Mutating a minibinder against KaiB

The target is the circadian clock protein KaiB from Chitinophaga: MKGVHAEDNTIGVTNDDSGSAEYSLRLFISGASANSAKAVLNLISVCDTYIKGRYALEVIDIFQDHELAQKEHITAVPSLIIKTPLSAKTLVGNMSNCQKILQELRLTT

The starting design is an 85-residue minibinder: SPVSAAAKFLALLIEAMLKRGVHGRITLVNEGGGYNIRIKDVSNANSLDIVEEVIEEVKEEVKDEDEEVEAQFDRLLAAIRARKQ

This is the structural model for those sequences.
Amino acid sequence: MKGVHAEDNTIGVTNDDSGSAEYSLRLFISGASANSAKAVLNLISVCDTYIKGRYALEVIDIFQDHELAQKEHITAVPSLIIKTPLSAKTLVGNMSNCQKILQELRLTT
Amino acid sequence: SPVSAAAKFLALLIEAMLKRGVHGRITLVNEGGGYNIRIKDVSNANSLDIVEEVIEEVKEEVKDEDEEVEAQFDRLLAAIRARKQ
């Protein structure tokens, strides 16, 4: 997906700069499976509870973007990549372990 | 812990888009106390009609659960309709 793929097909609120959020999250999923839905629900619930107002989340279906998944070395889904200016961490699973997510989200505290 | 309305809305939106074969990355930005849902890389013009239908279906399914998230769906619908002009 690198190269000339522009943002001209973006639908949504203007002036969104997800690269500037304190927490940049990428959640890789495998289609419309129950595990994928659970991972989305669990992750956003935790983020809204603990880092509300401080995150950007991108949800990526590996069947639609296989090359990005390979570039990020995703070997299982669901997988979450958490990036801050200081670090990057990867979590695997349906995000049901809230304490593990919190542990990674509190990287700077 | 209760599931947030934003998480429910996003999961339903993603599920419906994938079932309809719509290609895209869905971004949820939560900065400054608001939600901003963005759909990137929608691959063709027919996808706009499908995305509009999906958003209307999801919005109605979760109507009255979270006023802020409903407002975000209204903004998405307005943006889609403007692009179809």

The site has three parts. The binder's first helix lies against a largely hydrophobic patch that includes the target's Val40, Leu41 and Ile44. Its first strand pairs with the target's strand from Tyr55 to Val59. Its second strand and later helices gather around the target's Ile11, in a loop near the N-terminus. Every structure and binding effect described here is computed, not measured. All mutations are in the binder.

Problem: Does changing valine 3 to isoleucine and isoleucine 14 to valine help or hurt?

Solution: Neither, by prediction. Ile3 only grazes the target's Leu41 and Ser45, while the shorter Val14 gives up contact with the target's Val59. The starting design stays.

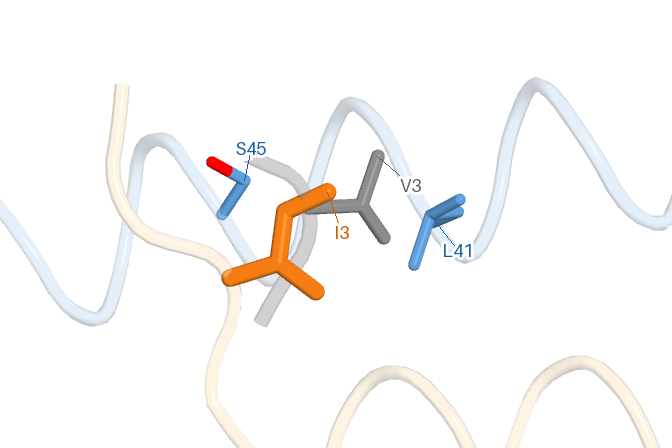
Valine 3 to isoleucine, with the old side chain gray, the new one orange, and the target's Leu41 and Ser45 blue. These views use one predicted model apiece and draw its polar contacts as dashes; a bond that most other predictions lack is treated as absent in the text.

Problem: Does isoleucine 80 to aspartate bring stronger binding?

Solution: No, predicted binding weakens. Ile80 rests against the target's Ile11, and with aspartate the binder cannot be placed reliably. A charge is probably a poor neighbor for that hydrocarbon side chain.

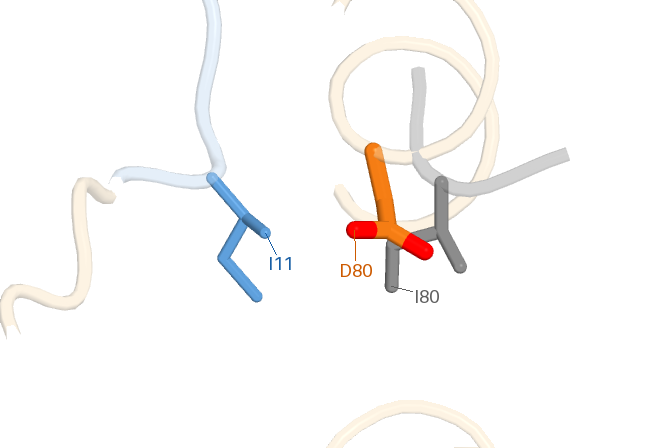
Isoleucine 80 to aspartate, beside the target's Ile11.

Problem: Would a design with glutamate 31 to arginine and isoleucine 50 to lysine bind less well?

Solution: No, it is predicted to bind better, and both mutations carry forward. Glu31 lies against the target's Ala21, whereas Arg31 only brushes that residue and its surroundings. Position 50 has no lasting contact either way, so the contacts leave the gain unexplained.

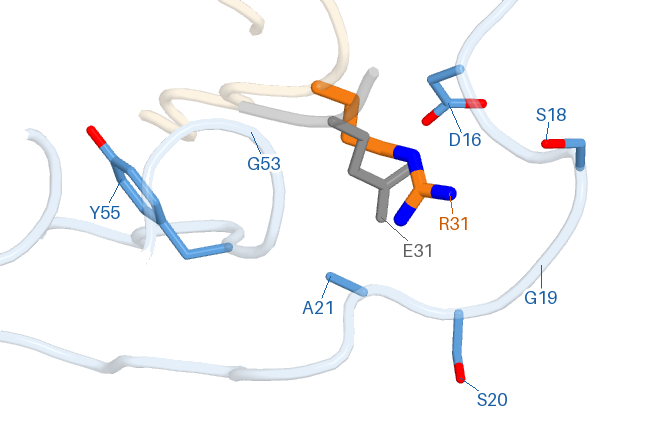
Glutamate 31 to arginine, near the target's Ser20, Ala21 and Gly53.

Problem: Which binds more tightly, the best design so far or one with asparagine 30 to tyrosine and lysine 40 to histidine?

Solution: The best design so far, in the prediction. Asn30 hydrogen-bonds to the target's backbone from Gly53 to Tyr55, and Lys40 touches the target's Thr10. The variant's placement is uncertain. Tyrosine may be too bulky here, though either mutation could be responsible.

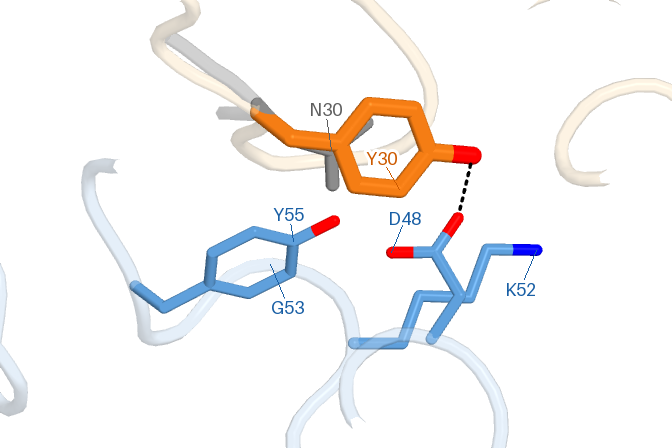
Asparagine 30 to tyrosine, near the target's Asp48, Gly53 and Tyr55.

Problem: Does isoleucine 26 to methionine hurt binding?

Solution: No, modelled binding is essentially unchanged, although the binder shifts. Both residues hydrogen-bond to the target's Val59 through the backbone, which may explain the tolerance.

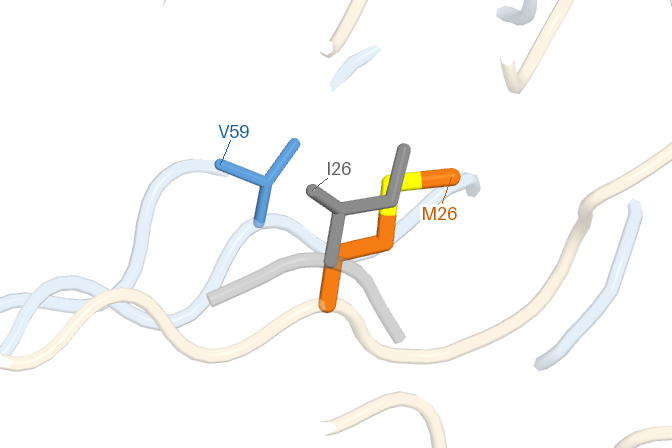
Isoleucine 26 to methionine, beside the target's Val59.

Problem: In what direction, if any, would leucine 28 to serine and glycine 32 to arginine move binding?

Solution: Downward, by prediction, with no dependable arrangement of the complex. Leu28 meets the target's Ile44 and pairs with the backbone of its Leu57, while Gly32 skims the target's Gly53. Losing leucine's hydrophobic bulk or glycine's flexibility could each matter.

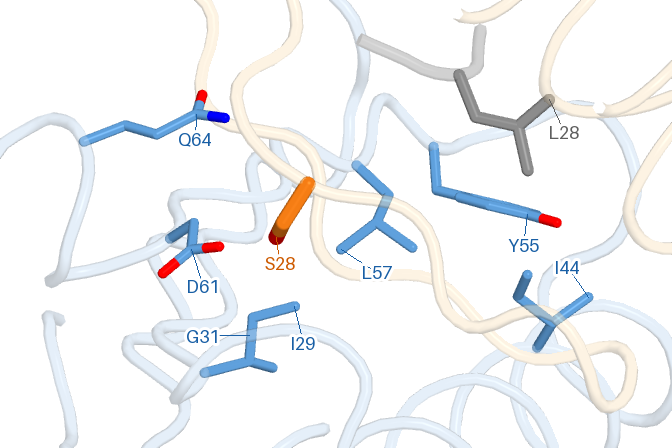
Leucine 28 to serine, laid onto the earlier design's pose, near the target's Ile44, Tyr55 and Leu57.

Problem: Does arginine 25 to tyrosine help or hurt?

Solution: It hurts predicted binding. Arg25 forms salt bridges with the target's Glu58 and Asp65, despite the target's Arg26 nearby. Tyrosine keeps contact with the target's Glu58 and Ile60 but loses the bridges, suggesting that the charge matters.

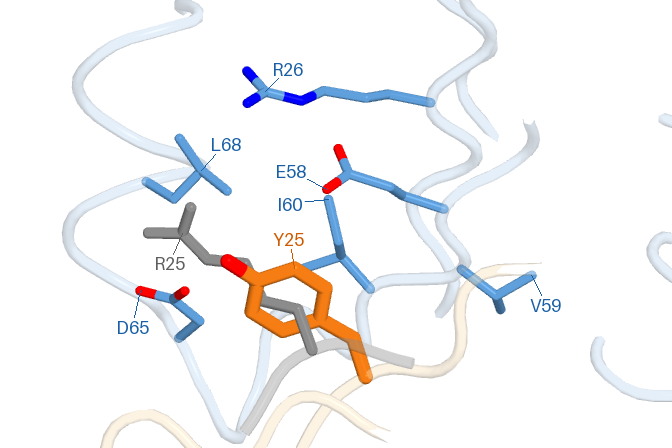
Arginine 25 to tyrosine, among the target's Glu58, Ile60 and Asp65.

Problem: Do leucine 18 to glutamate and arginine 25 to lysine strengthen binding?

Solution: No, computed binding roughly matches the best design so far. Lys25 keeps the bridge to the target's Asp65 but not to its Glu58, and Glu18 adds a hydrogen bond to the backbone of the target's Ala32. Lysine may suffice, or the changes may offset each other.

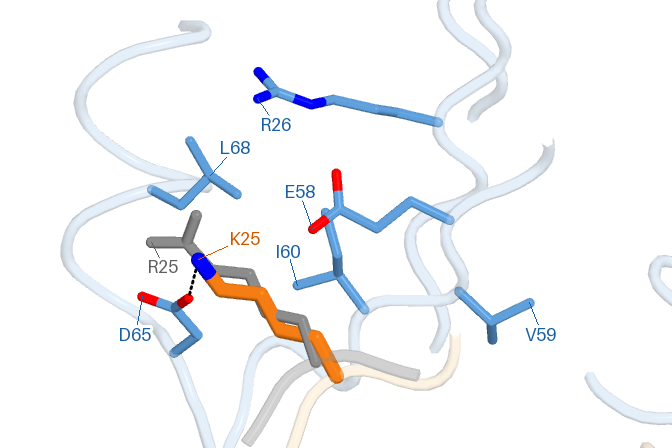
Arginine 25 to lysine, near the target's Glu58 and Asp65.

Problem: Would a design with asparagine 30 to glutamate and arginine 31 to glutamate bind less well?

Solution: Yes, it is expected to, and its position on the target is uncertain. The original pair sits by the target's Gly53, where Asn30 makes a hydrogen bond. The new acids may be repelled by the target's nearby Asp48.

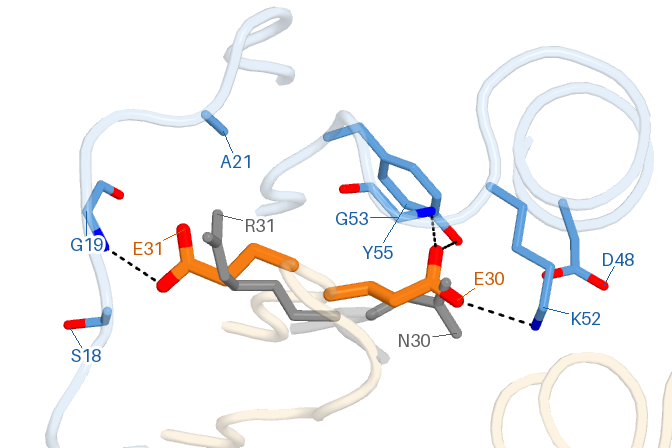
Asparagine 30 and arginine 31 each to glutamate, near the target's Ala21, Asp48 and Gly53.

Problem: Compare leucine 18 to arginine with the best design so far: which binds more tightly?

Solution: Neither; the predictions look equivalent. Arg18 keeps leucine's contact with the target's Gly31 and adds a salt bridge to the target's Asp61. The bridge may only repay the cost of stripping water from the charges.

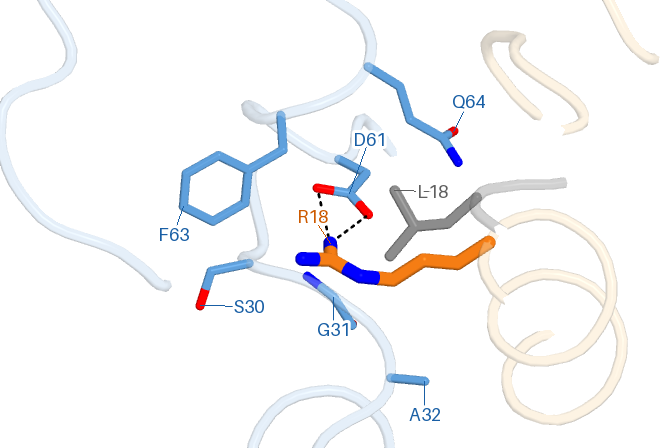
Leucine 18 to arginine, near the target's Gly31 and Asp61.

Problem: Does isoleucine 37 to leucine hurt binding?

Solution: No, predicted binding hardly changes. Both of these similar second-strand residues make only glancing contact with the target's Ile11, Gly12 and Val13.

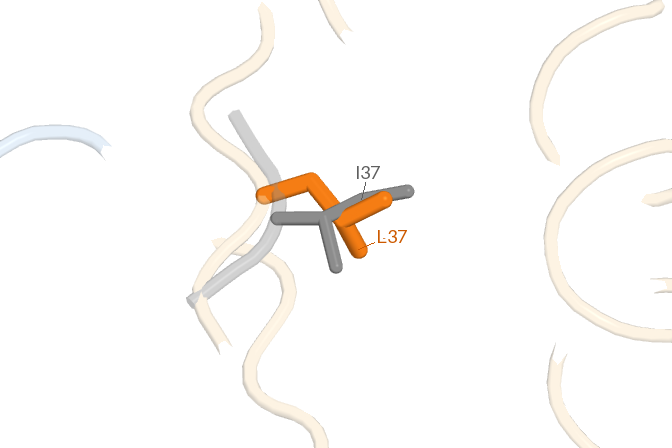
Isoleucine 37 to leucine, with no target residue close enough to draw.

Problem: Which way, if any, would isoleucine 26 to valine and arginine 38 to phenylalanine move binding?

Solution: Upward, by prediction, and both are kept. Val26 preserves the backbone bond to the target's Val59. Phe38 gives up arginine's salt bridge to the target's Asp16 and lies against the target's Gly12 and Thr14. A flat ring may suit this loop, but neither mutation is tested alone.

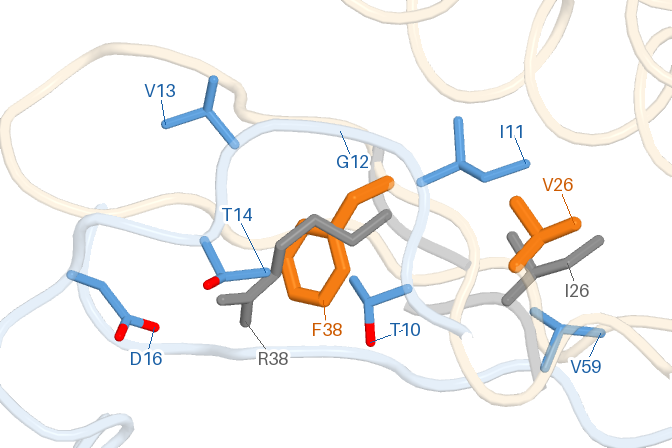
Arginine 38 to phenylalanine and isoleucine 26 to valine, with the target's Gly12, Thr14, Asp16 and Val59.

Problem: Does changing glycine 24 to alanine and isoleucine 80 to threonine help or hurt?

Solution: It hurts predicted binding badly. Position 24 loses its backbone hydrogen bond to the target's Gln64, and Thr80 scarcely reaches the target's Ile11. This fits a need for hydrophobic bulk at 80, though alanine could also strain the binder's loop.

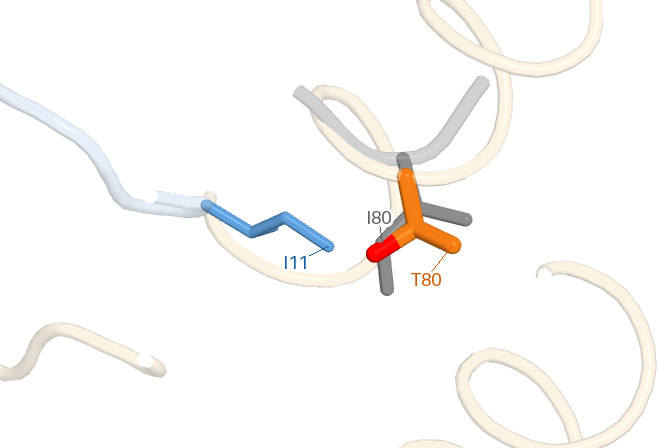
Isoleucine 80 to threonine, beside the target's Ile11.

Problem: Do serine 4 to isoleucine and arginine 31 to asparagine bring stronger binding?

Solution: No, modelled binding weakens. Ile4 cannot make serine's hydrogen bond to the target's Asp48, and Asn31 trades arginine's contact with the target's Ala21 for faint, scattered touches. Either loss could contribute.

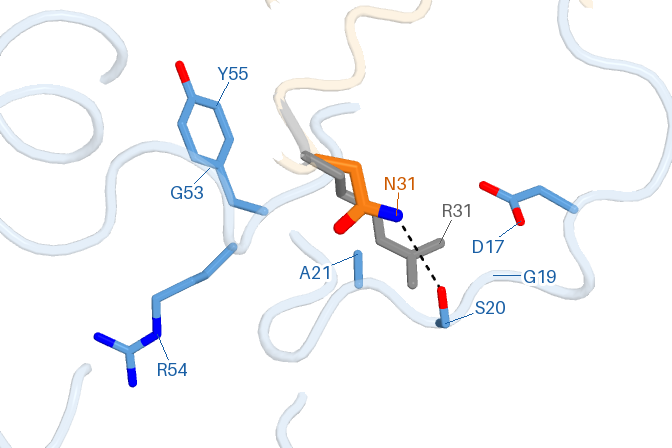
Arginine 31 to asparagine, near the target's Asp17, Ser20 and Ala21.

Problem: Would a design with alanine 7 to phenylalanine and phenylalanine 38 to histidine bind less well?

Solution: Yes, far less well in the prediction, which cannot place it with confidence. Ala7 sits against the target's Ile44, where a ring may not fit. The more polar histidine may also be a poor substitute for Phe38 against the target's Gly12 and Thr14.

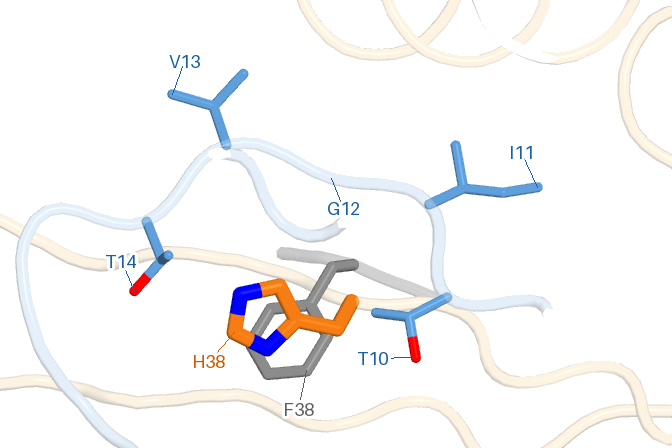
Phenylalanine 38 to histidine, along the target's Thr10 to Thr14.

Problem: Which binds more tightly, the best design so far or one with isoleucine 39 to proline and asparagine 44 to aspartate?

Solution: The best design so far is predicted to. Ile39 pairs with the backbone of the target's Ile11, a bond lost with proline, plausibly because it lacks an amide hydrogen. Position 44 stays peripheral. The binder also shifts, and its Ala7 loses the target's Ile44.

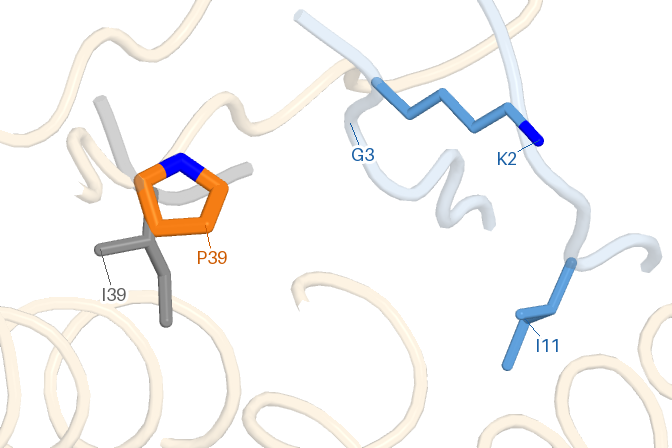
Isoleucine 39 to proline, with the target's Lys2, Gly3 and Ile11.

Problem: Does tyrosine 35 to leucine hurt binding?

Solution: Yes, computed binding suffers. Tyr35 leans on the target's Asp48 and hydrogen-bonds to it. Leucine makes no lasting contact, probably because it is shorter and has no hydroxyl.

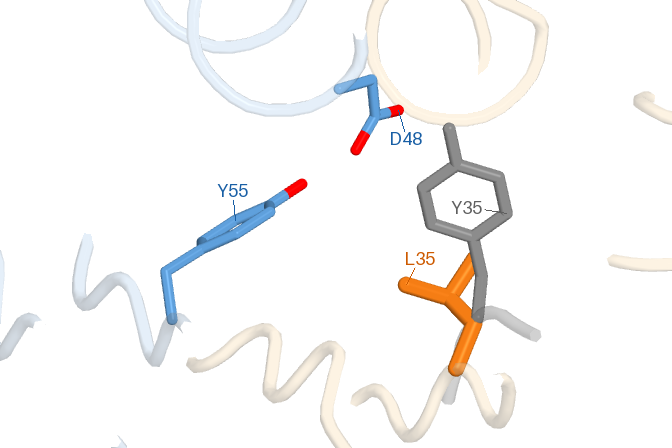
Tyrosine 35 to leucine, near the target's Asp48 and Tyr55.

Problem: In what direction, if any, would alanine 11 to phenalanine and alanine 82 to arginine move binding?

Solution: Upward, by prediction, and both carry forward. The binder's Ala11 touches the target's Leu41, whereas Phe11 spreads across the target's Ala32, Ser36, Ala37 and Val40. Position 82 stays off the interface, so the ring is the likelier cause, though it is not tested alone. The binder's Gly24 and Tyr35 lose their hydrogen bonds to the target, so those bonds appear dispensable here.

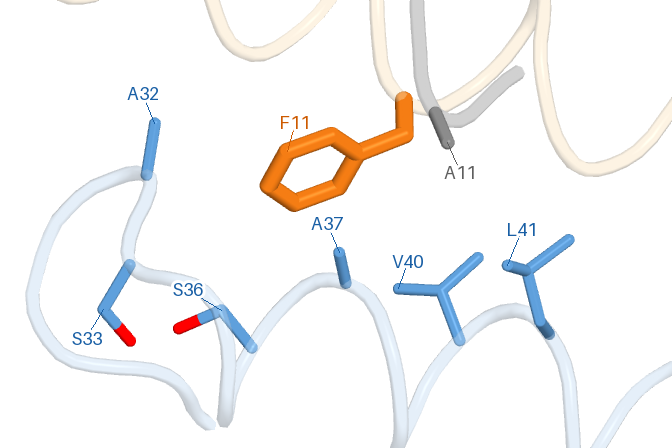
Alanine 11 to phenylalanine, among the target's Ala32, Ser36, Ala37 and Val40.

Problem: Does asparagine 30 to serine help or hurt?

Solution: It helps predicted binding and is kept. Ser30 retains the pairing with the target's Tyr55 and exchanges hydrogen bonds to the target's Asp48 and Arg54 for one to the backbone of its Gly53. A small polar residue may fit this corner best, consistent with the tyrosine and glutamate designs.

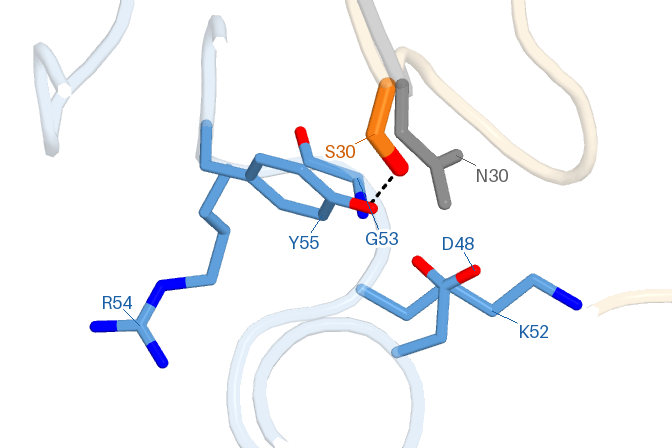
Asparagine 30 to serine, near the target's Asp48, Gly53 and Tyr55.

That design is the best overall, predicted to bind far better than the start, with a confidently modelled interface: SPVSAAAKFLFLLIEAMLKRGVHGRVTLVSRGGGYNIFIKDVSNANSLDKVEEVIEEVKEEVKDEDEEVEAQFDRLLAAIRRRKQ

It carries Phe11, Val26, Ser30, Arg31, Phe38, Lys50 and Arg82.

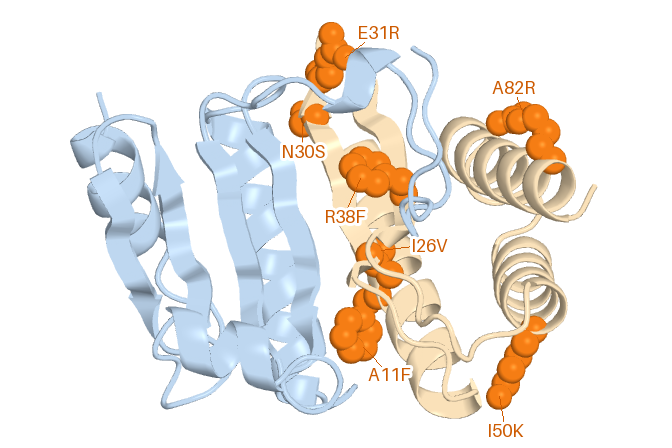
The final complex, with the target pale blue, the binder pale orange, and side chains that differ from the start as orange spheres.

So what does KaiB want from a binder? Along the binder's first helix, the predictions favor matching size to space: a small residue at 7 against the target's Ile44, and an aromatic ring at 11 over its Ala37 and Val40. Around the target's N-terminal loop, they favor hydrophobic isoleucine at binder position 80, phenylalanine at 38, and a residue at 39 whose backbone can pair with the target's Ile11. The preferences at 7, 11, 38 and 39 are inferred from paired mutations.

Along the binder's first strand, the predictions favor backbone pairing through positions 26, 28 and 30, a positive charge at 25 facing the target's Glu58 and Asp65, and a small polar serine at 30. Leucine at 28 and arginine at 31 also look useful, though neither is tested alone. On the neighboring strand, tyrosine beats leucine at 35, at least before Phe11 arrives.

Binder positions 18, 26 and 37 tolerate the substitutions tried. The predictions disfavor an acid at 80 and loss of the charge at 25, and more tentatively threonine at 80, proline at 39, a ring at 7, and bulky or acidic residues at 30.